Mutations in an antibody Fv modelled against a DUF6572 domain-containing protein

The site on this target, a DUF6572 domain-containing protein from Motilimonas, posed a problem of mixed chemistry. Its largely helical surface placed aromatic and aliphatic side chains next to amides and charged groups, so an antibody had to cover the nonpolar patches without leaving their polar neighbours cut off from water and unpaired. All structures and outcomes here were computed, and none was confirmed by experiment.

Target sequence: MSIEQIDQIDLISIDQANETLVLTILDTLPWDDEDVHLFALQCKINKYLDFIKTGEVYQAEPEAQGMRMAIELICKYRPHQAATEFLAKVETMLYDDTRVKFNYGPNLSTGYLDADS

Starting Fv: VH: EVQLQESGPSLVKPSQTLSLTCSVTGDSVTSRMWSWIRKFPGNKLEYMGYILVNGATNYHPSLKSRISITRDTSKNQHYLQLSSVTTEDTATYYCANIFGRYWGEGTLVTVSA VL: DIVLTQSPATLSVTPGDSVSLSCRASQSVLVALHWYQQKSHESPRLLIKYLSQSVSGIPSRFSGSGSGTDFTLSINSVETEDFGMYFCQQSYSDDATFGGGTKLEIK

Predicted starting complex, target first:
């Protein structure tokens, strides 16, 4: 769906090869200078972390017991500098605090799209 | 160029509802996330709550039973309502956007019999 | 509830000094830590967002740093216009807590 629905988990999947449960954020918003997007993303990440920390993830996917946890952000548009700094810090701090891996990038089929076309 | 201006009563009696208006100029009220913050005597700030671009709200847990933040796109305003006030609600009330890049001047509201 | 503890409560300095203001969170706020200034008789203003991100119109002498629960606002070469109150604020939890503030005053 979209980052605008800050209280939803967009996708849940299992990477069997790495024994990892992957929670995917689908981000279709263009990047703005007024931090609307960054705030929505922060809220979405918080919801995902709470989903893991409360154990709701195991109610949704019982086979995830004992697996590693990852959050994957799929961005339609290339993050600007402020967003890139935000995401880099999330990656480091999230892993240090909780051992949850965080990564981001485009949809591999389409790459990043141009917001001003 | 975004400008915010609070308006409303400066004196409210206990048990009444405090109603404040924030008038927005220089941008659409639906294009940003708006918040209300209050400053108590003694320089303590409280983030009361906010309204998102999609209209969803989030409120400080201690206030959620008596607070409402709403907006009116035709008047380009957003509003704070706080019901069942006591003297402990005496504060300077600010409207702002969610990260406080833009602030109103603030309005002192005194709750007194 | 996330408590933000700011220290020191008051910091007396001479213009030209460089200073650091501390904010400690009772639990992780991830990256959602922001800094505000409020001068006498003015509304607060945002100085730093998301730990260390610059805000348009804010002098470059203000910078933020930190990780996890320990955060710092640095002011390089304090100017006379910088005296006032400084607050940290977290937007990680629903209570969106402010710290108690640090007063920066002329020595």
């Amino acid at each position: 769906m979209s980052i605008e629905q800050i209280d939803q988990i967009d996708l849940i999947s299992i990477d069997q090869a790495n024994e990892t449960l992957v929670l995917t954020i689908l981000d279709t918003l263009p990047w703005d200078d007024e931090d609307v997007h960054l705030f929505a993303l922060q809220c979405k990440i918080n919801k995902y972390l709470d989903f893991i920390k409360t154990g709701e993830v195991y109610q949704a996917e019982p086979e995830a017991q004992g697996m590693r946890m990852a959050i994957e952000l799929i961005c339609k548009y290339r993050p600007h500098q402020a967003a890139t700094e935000f995401l880099a810090k999330v990656e480091t701090m999230l892993y240090d605090d909780t051992r949850v891996k965080f990564n981001y990038g485009p949809n591999l089929s389409t790459g990043y799209l141009d917001a001003d076309s | 160029e975004v400008q915010l201006q609070e308006s409303g009563p400066s004196l409210v009696k206990p048990s009444q509802t405090l109603s404040l208006t924030c008038s927005v100029t220089g941008d659409s009220v639906t294009s940003r996330m708006w918040s209300w913050i209050r400053k108590f005597p003694g320089n303590k700030l409280e983030y009361m709550g906010y309204i998102l671009v999609n209209g969803a709200t989030n409120y400080h847990p201690s206030l959620k039973s008596r607070i409402s933040i709403t907006r009116d796109t035709s008047k380009n305003q957003h509003y704070l309502q706080l019901s069942s006030v006591t003297t402990e609600d005496t504060a300077t009330y600010y409207c702002a956007n969610i990260f406080g890049r833009y602030w109103g001047e603030g309005t002192l509201v005194t709750v007194s019999a | 509830d996330i408590v933000l503890t700011q220290s020191p409560a008051t910091l007396s300095v001479t213009p030209g000094d460089s200073v650091s203001l501390s904010c400690r969170a009772s639990q992780s706020v991830l990256v959602a830590l922001h800094w505000y200034q409020q001068k006498s008789h003015e509304s607060p203003r945002l100085l730093i967002k998301y730990l260390s991100q610059s805000v348009s119109g804010i002098p470059s002498r203000f910078s933020g740093s930190g990780s996890g629960t320990d955060f710092t606002l640095s002011i390089n070469s304090v100017e006379t216009e910088d005296f006032g109150m400084y607050f940290c604020q977290q937007s990680y939890s629903d209570d969106a807590t402010f710290g108690g503030g640090t007063k920066l005053e002329i020595k």

Antibody residues are marked HC (heavy chain) or LC (light chain), and residues without a chain label belong to the target. Numbering is sequential along each chain and follows no antibody scheme. Each variant was made from, and compared with, the best design so far.

1. The first variant combined LC A32S in CDR-L1 with LC Q53E in CDR-L2. The alanine had rested against Q42, while the glutamine had touched A82 and hydrogen-bonded to its backbone. The pair was predicted to bind more tightly, and both mutations were carried forward. LC S32 formed hydrogen bonds with Q42 and N46, a plausible benefit of placing a small hydroxyl between amides. LC E53 only grazed L38 and K89 here, although later models showed it in a salt bridge with K89. The share due to each mutation could not be separated.

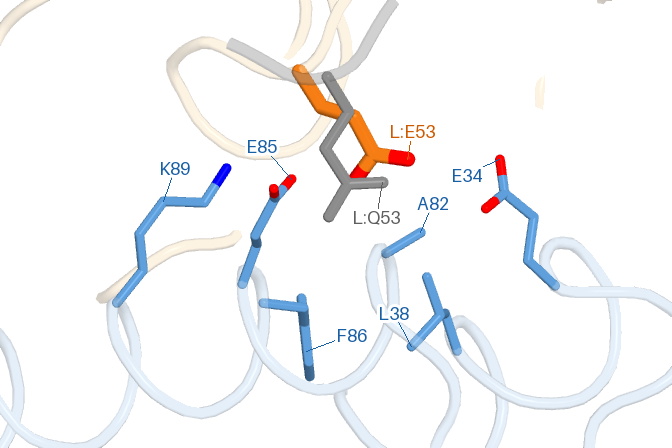
LC Q53E near target L38, A82, F86 and K89, with the old side chain in gray, the new one in orange and target residues in blue. In every panel, a dashed line is a polar contact in that particular model; only those that persist from model to model count as bonds in the text.

2. LC L51I changed the branching of a CDR-L2 leucine that lay against M93. Predicted binding was about the same, and the leucine stayed. Isoleucine also reached M93, suggesting that either aliphatic shape could serve beside this flexible methionine.

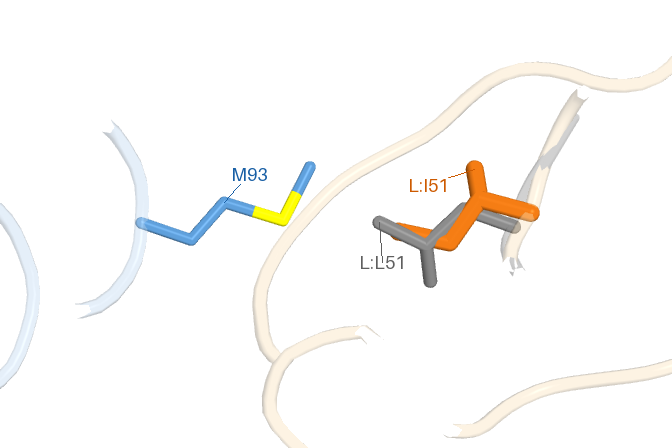
LC L51I beside target M93.

3. LC L51K and LC S91D put charges in place of the leucine on M93 and a CDR-L3 serine that hydrogen-bonded to Q42. This variant was predicted to bind far more weakly and was dropped. The lysine still touched M93 and the aspartate still bonded to Q42, but the salt bridge from LC K49 to D35 disappeared. Partly burying either new charge could have been costly, and neither was tested alone.

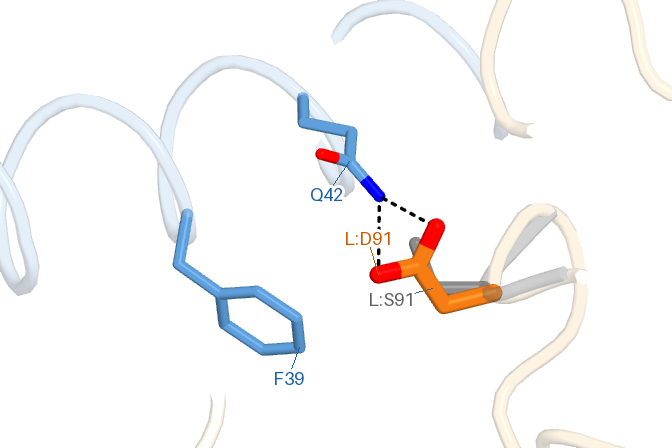
LC S91D with target F39 and Q42.

4. LC L30M was paired with LC S52Q. The CDR-L1 leucine had covered a nonpolar patch of L49, M93 and L94, and the CDR-L2 serine had hydrogen-bonded to K89. Together, the mutations gave much weaker predicted binding and were discarded. Methionine covered the same patch, whereas glutamine lay against K89 without the hydrogen bond. That loss may have contributed, as may the cost of ordering longer, more flexible side chains.

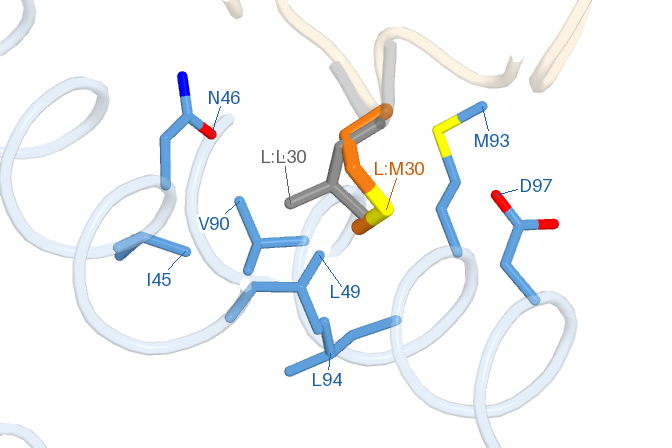
LC L30M among target L49, M93, L94 and their neighbours.

5. LC V31P replaced a CDR-L1 valine nestled among F86, K89, V90 and M93. The proline variant was predicted to bind more weakly, so valine was retained. Proline kept contact with V90 and M93 but reached neither F86 nor K89. Its ring probably filled the space less well, and may also have constrained the loop.

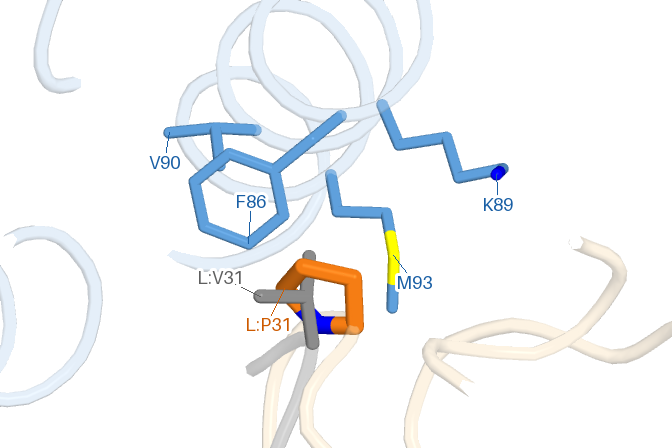
LC V31P with target F86, K89, V90 and M93.

6. LC Y50M exchanged a CDR-L2 tyrosine that had leaned on Q42 and F86 and hydrogen-bonded to the L38 backbone, while its own backbone bonded to K89. Tighter binding was predicted, and this became the best design so far. Methionine kept the contacts with Q42 and F86 without those hydrogen bonds, and HC F99 gained contact with L38. A slimmer, flexible side chain may have let the surrounding nonpolar groups settle together more closely.

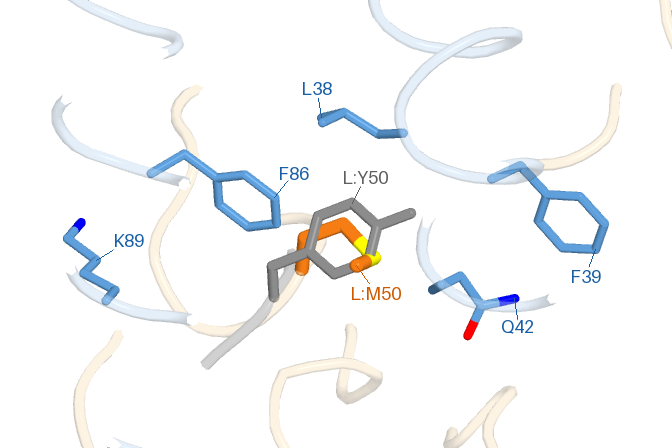
LC Y50M among target L38, F39, Q42, F86 and K89.

7. LC S91N placed an amide where the serine hydroxyl had bonded to Q42. The design was predicted to bind more weakly and was set aside. Asparagine still bonded to Q42, but LC V31 lost contact with F86 and V90, and HC N54 lost its hydrogen bond to the E4 backbone. The larger side chain may have nudged the Fv out of position.

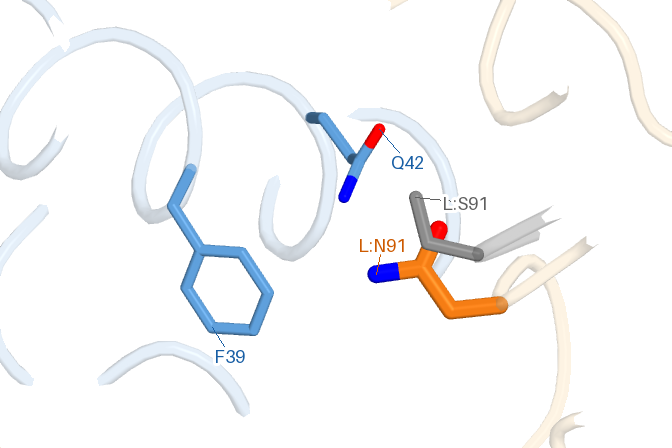
LC S91N next to target F39 and Q42.

8. HC I98S put a small polar residue in place of a CDR-H3 isoleucine that rested on F39. Predicted binding was essentially unchanged, and the mutation was not adopted. Serine only brushed D35, V36 and F39. The isoleucine contact therefore seemed dispensable, perhaps because other HC residues also covered F39.

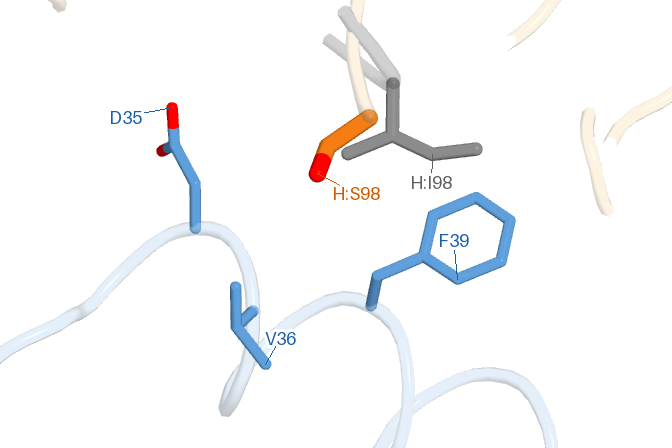
HC I98S near target D35, V36 and F39.

9. HC Y50T and LC S52G shortened a CDR-H2 tyrosine lying on F39 and removed the serine side chain that bonded to K89. The combination was predicted to bind much more weakly and was rejected. The complex could not be modelled with confidence, so no new contacts could be assigned. Less aromatic cover on F39, a missing hydrogen bond and a looser CDR-L2 were all possible causes.

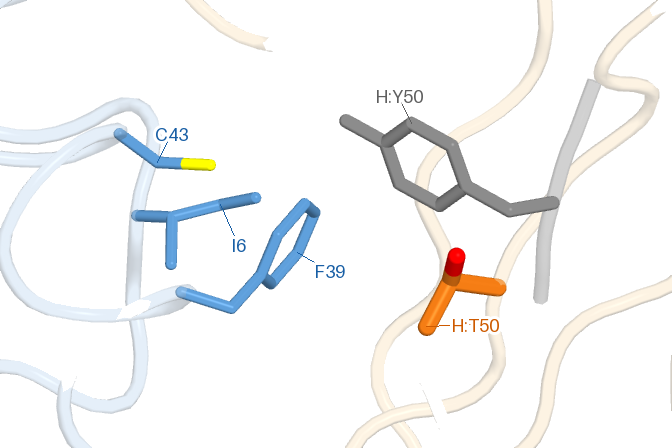
HC Y50T with target I6, F39 and C43.

10. LC V31P was tried again, now alongside LC M50, in a design where the valine touched F86, V90 and M93. This time the predicted weakening was large, and valine again stayed. Proline touched only M93, and the adjacent LC L30 lost contact with L94. In both backgrounds, proline appeared to leave this nonpolar surface less well covered.

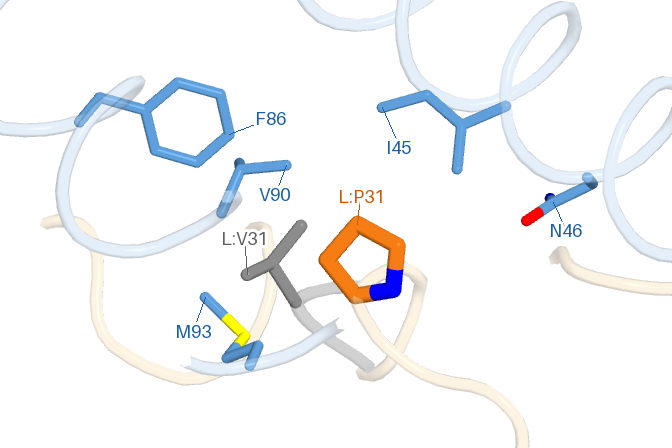
LC V31P with target I45, N46, F86, V90 and M93.

11. HC M33D substituted an acid for a CDR-H1 methionine in contact with V36 and F39. The resulting Fv was predicted to bind more tightly and became the best design so far. Aspartate made little contact with either residue, while LC K49 gained contact with L38. These changes did not clearly explain the gain.

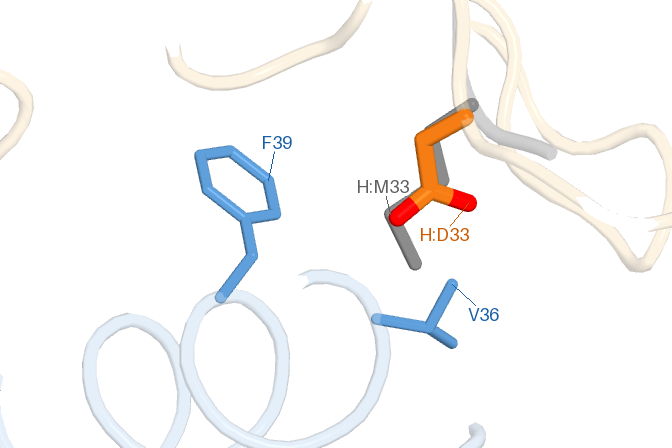
HC M33D near target V36 and F39.

12. LC S91V swapped the serine bonded to Q42 for a branched, nonpolar residue. Far weaker binding was predicted, and serine was kept. Valine scarcely reached Q42 or N46, and LC K49 lost its contact with L38. Taken with the asparagine and aspartate variants, which had kept a bond to Q42 yet also fared worse, this suggested that the position needed both small size and hydrogen bonding.

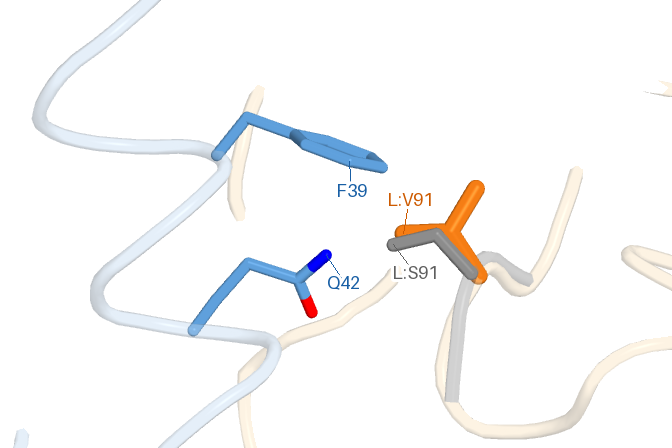
LC S91V beside target F39 and Q42.

13. LC Y92Q replaced a CDR-L3 tyrosine that lay across N46 and D50 and hydrogen-bonded to D50. The variant was predicted to bind more weakly and was not carried forward. Glutamine touched N46 but no longer engaged D50, and LC S32 lost its bond to N46. Tyrosine probably suited this polar stretch by offering a broad ring with a hydroxyl at the far end.

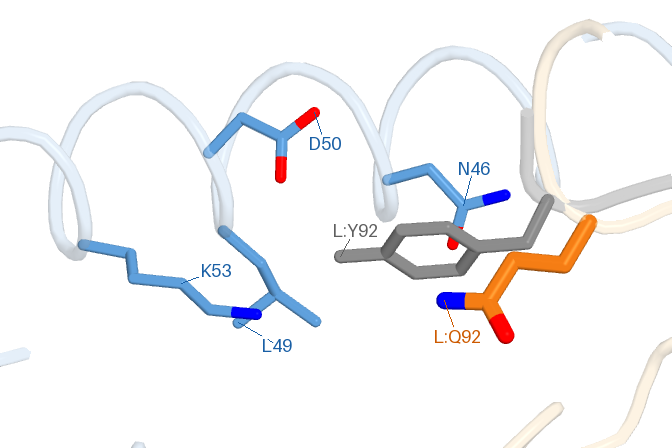
LC Y92Q with target N46, L49, D50 and K53.

14. HC S31R introduced a long, basic side chain at a CDR-H1 position that had only skimmed D33 and V36. It made no appreciable difference to predicted binding, and the serine remained. Arginine was just as peripheral and formed no salt bridge with D33, so the added charge probably stayed in solvent.

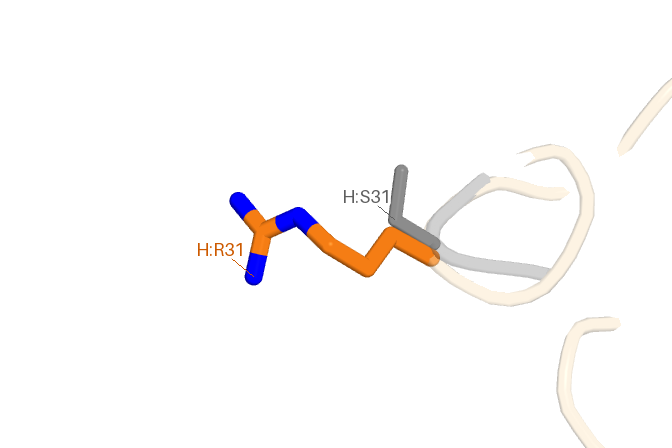
HC S31R, with no target residue near enough to be drawn.

15. LC K49R and LC E53D altered side-chain length while preserving charge. The framework lysine had formed a salt bridge with D35 and touched L38, and the glutamate had formed one with K89 and touched F86. The pair was predicted to bind about as tightly as before and was not adopted. Both salt bridges survived, as did the L38 contact, although aspartate no longer reached F86. Charge may have mattered more here than exact shape.

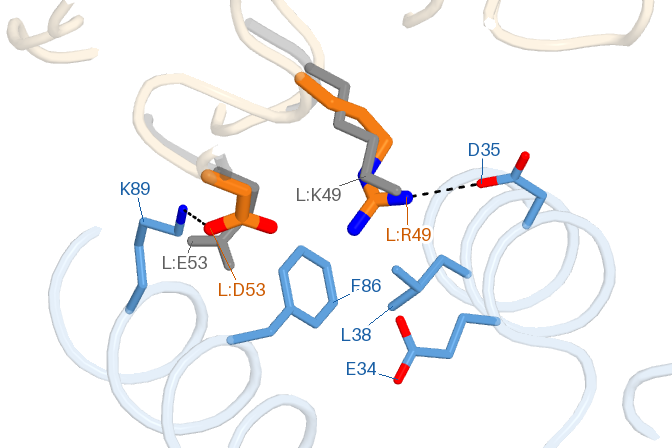
LC K49R and LC E53D with target D35, L38, F86 and K89.

16. HC I98V and LC K49I trimmed the isoleucine on F39 and replaced the lysine that paired with D35 and touched L38. Predicted binding became much weaker, and both mutations were dropped. Valine still rested on F39, but LC I49 made no salt bridge and hardly touched L38. Since HC position 98 had tolerated even serine, losing the positive charge was the likelier cause, although it was not tested alone.

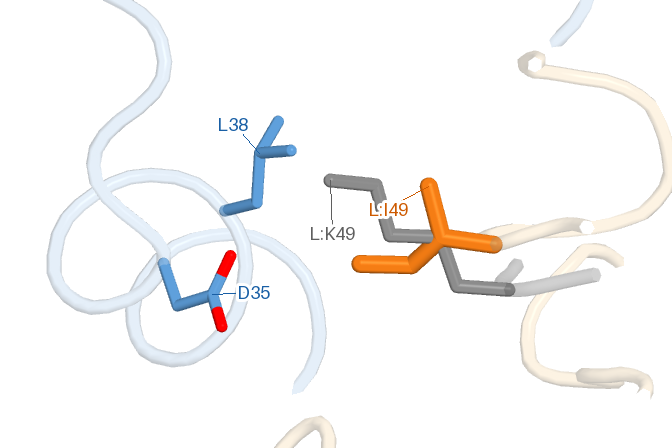
LC K49I near target D35 and L38.

17. HC F99Y added a hydroxyl to the CDR-H3 phenylalanine seated against D35, L38 and F39. This variant was predicted to bind far more weakly and was discarded. Tyrosine retained those contacts and even hydrogen-bonded to Q42, so the contacts alone did not account for the result. The hydroxyl may have crowded the site or cost more to strip of water than its bond returned.

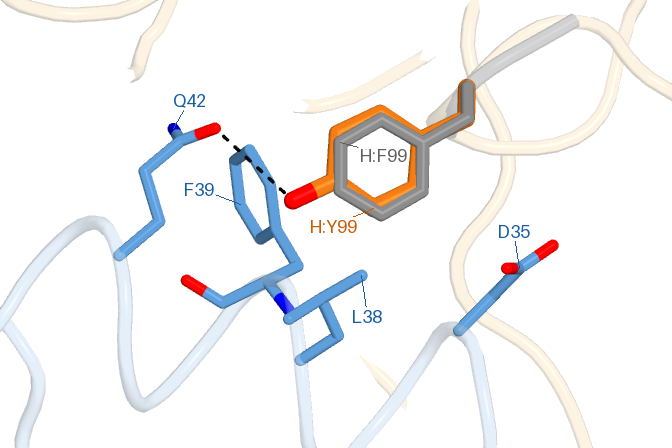
HC F99Y among target D35, L38, F39 and Q42.

18. HC F99V replaced the same ring, in contact with D35, L38 and F39, with a small aliphatic group. Again, much weaker binding was predicted, and phenylalanine was retained. No reliable model of the complex emerged. Valine was presumably too short to fill the space, which, together with the tyrosine result, pointed to a close fit around an unsubstituted ring.

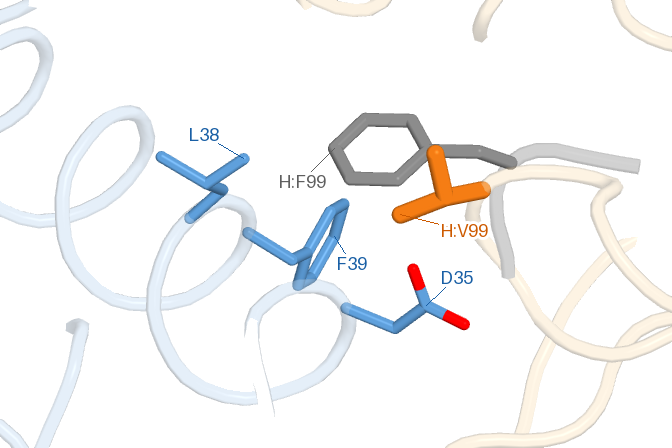
HC F99V with target D35, L38 and F39.

The best design overall was variant 11, carrying HC M33D together with LC A32S, LC Y50M and LC Q53E. It was predicted to bind far more tightly than the starting Fv, and its interface was modelled with confidence.

Final Fv: VH: EVQLQESGPSLVKPSQTLSLTCSVTGDSVTSRDWSWIRKFPGNKLEYMGYILVNGATNYHPSLKSRISITRDTSKNQHYLQLSSVTTEDTATYYCANIFGRYWGEGTLVTVSA VL: DIVLTQSPATLSVTPGDSVSLSCRASQSVLVSLHWYQQKSHESPRLLIKMLSESVSGIPSRFSGSGSGTDFTLSINSVETEDFGMYFCQQSYSDDATFGGGTKLEIK

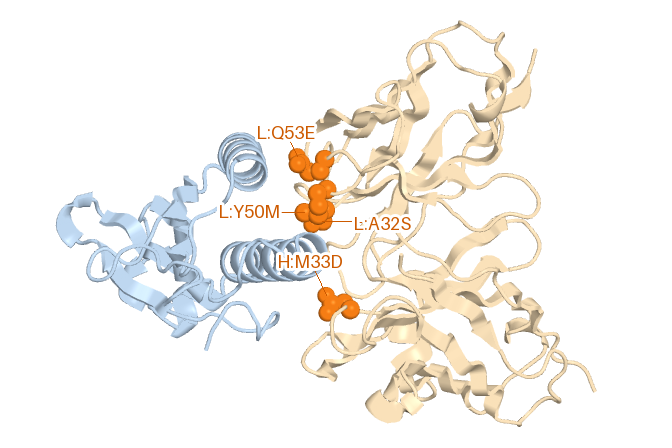
The final complex, with the target in pale blue, the Fv in pale orange and side chains that differ from the start as orange spheres.

The predictions favored close nonpolar cover on two patches of the target. Around L38 and F39, they favored phenylalanine at HC 99, with HC Y50 and HC L52 also lying on F39, although the individual contributions of those two were not established. Across F86, V90, M93 and L94, the preferred set was leucine at LC 30, valine at LC 31, methionine rather than tyrosine at LC 50, and leucine or isoleucine at LC 51.

Between the patches, the models favored small hydroxyls at LC 91 and probably LC 32 to meet Q42 and N46, and tyrosine at LC 92 to reach D50. The best design also paired D35 with a basic residue at LC 49, and K89 with serine at LC 52 and an acid at LC 53, though these positions were only varied in combinations. HC 31 and HC 98 tolerated the single mutations tried, and aspartate was preferred to methionine at HC 33 for unclear reasons. The predictions argued against proline at LC 31, larger or nonpolar residues at LC 91, glutamine at LC 92, shrinking or hydroxylating HC F99 and, less certainly, removing the charge at LC 49.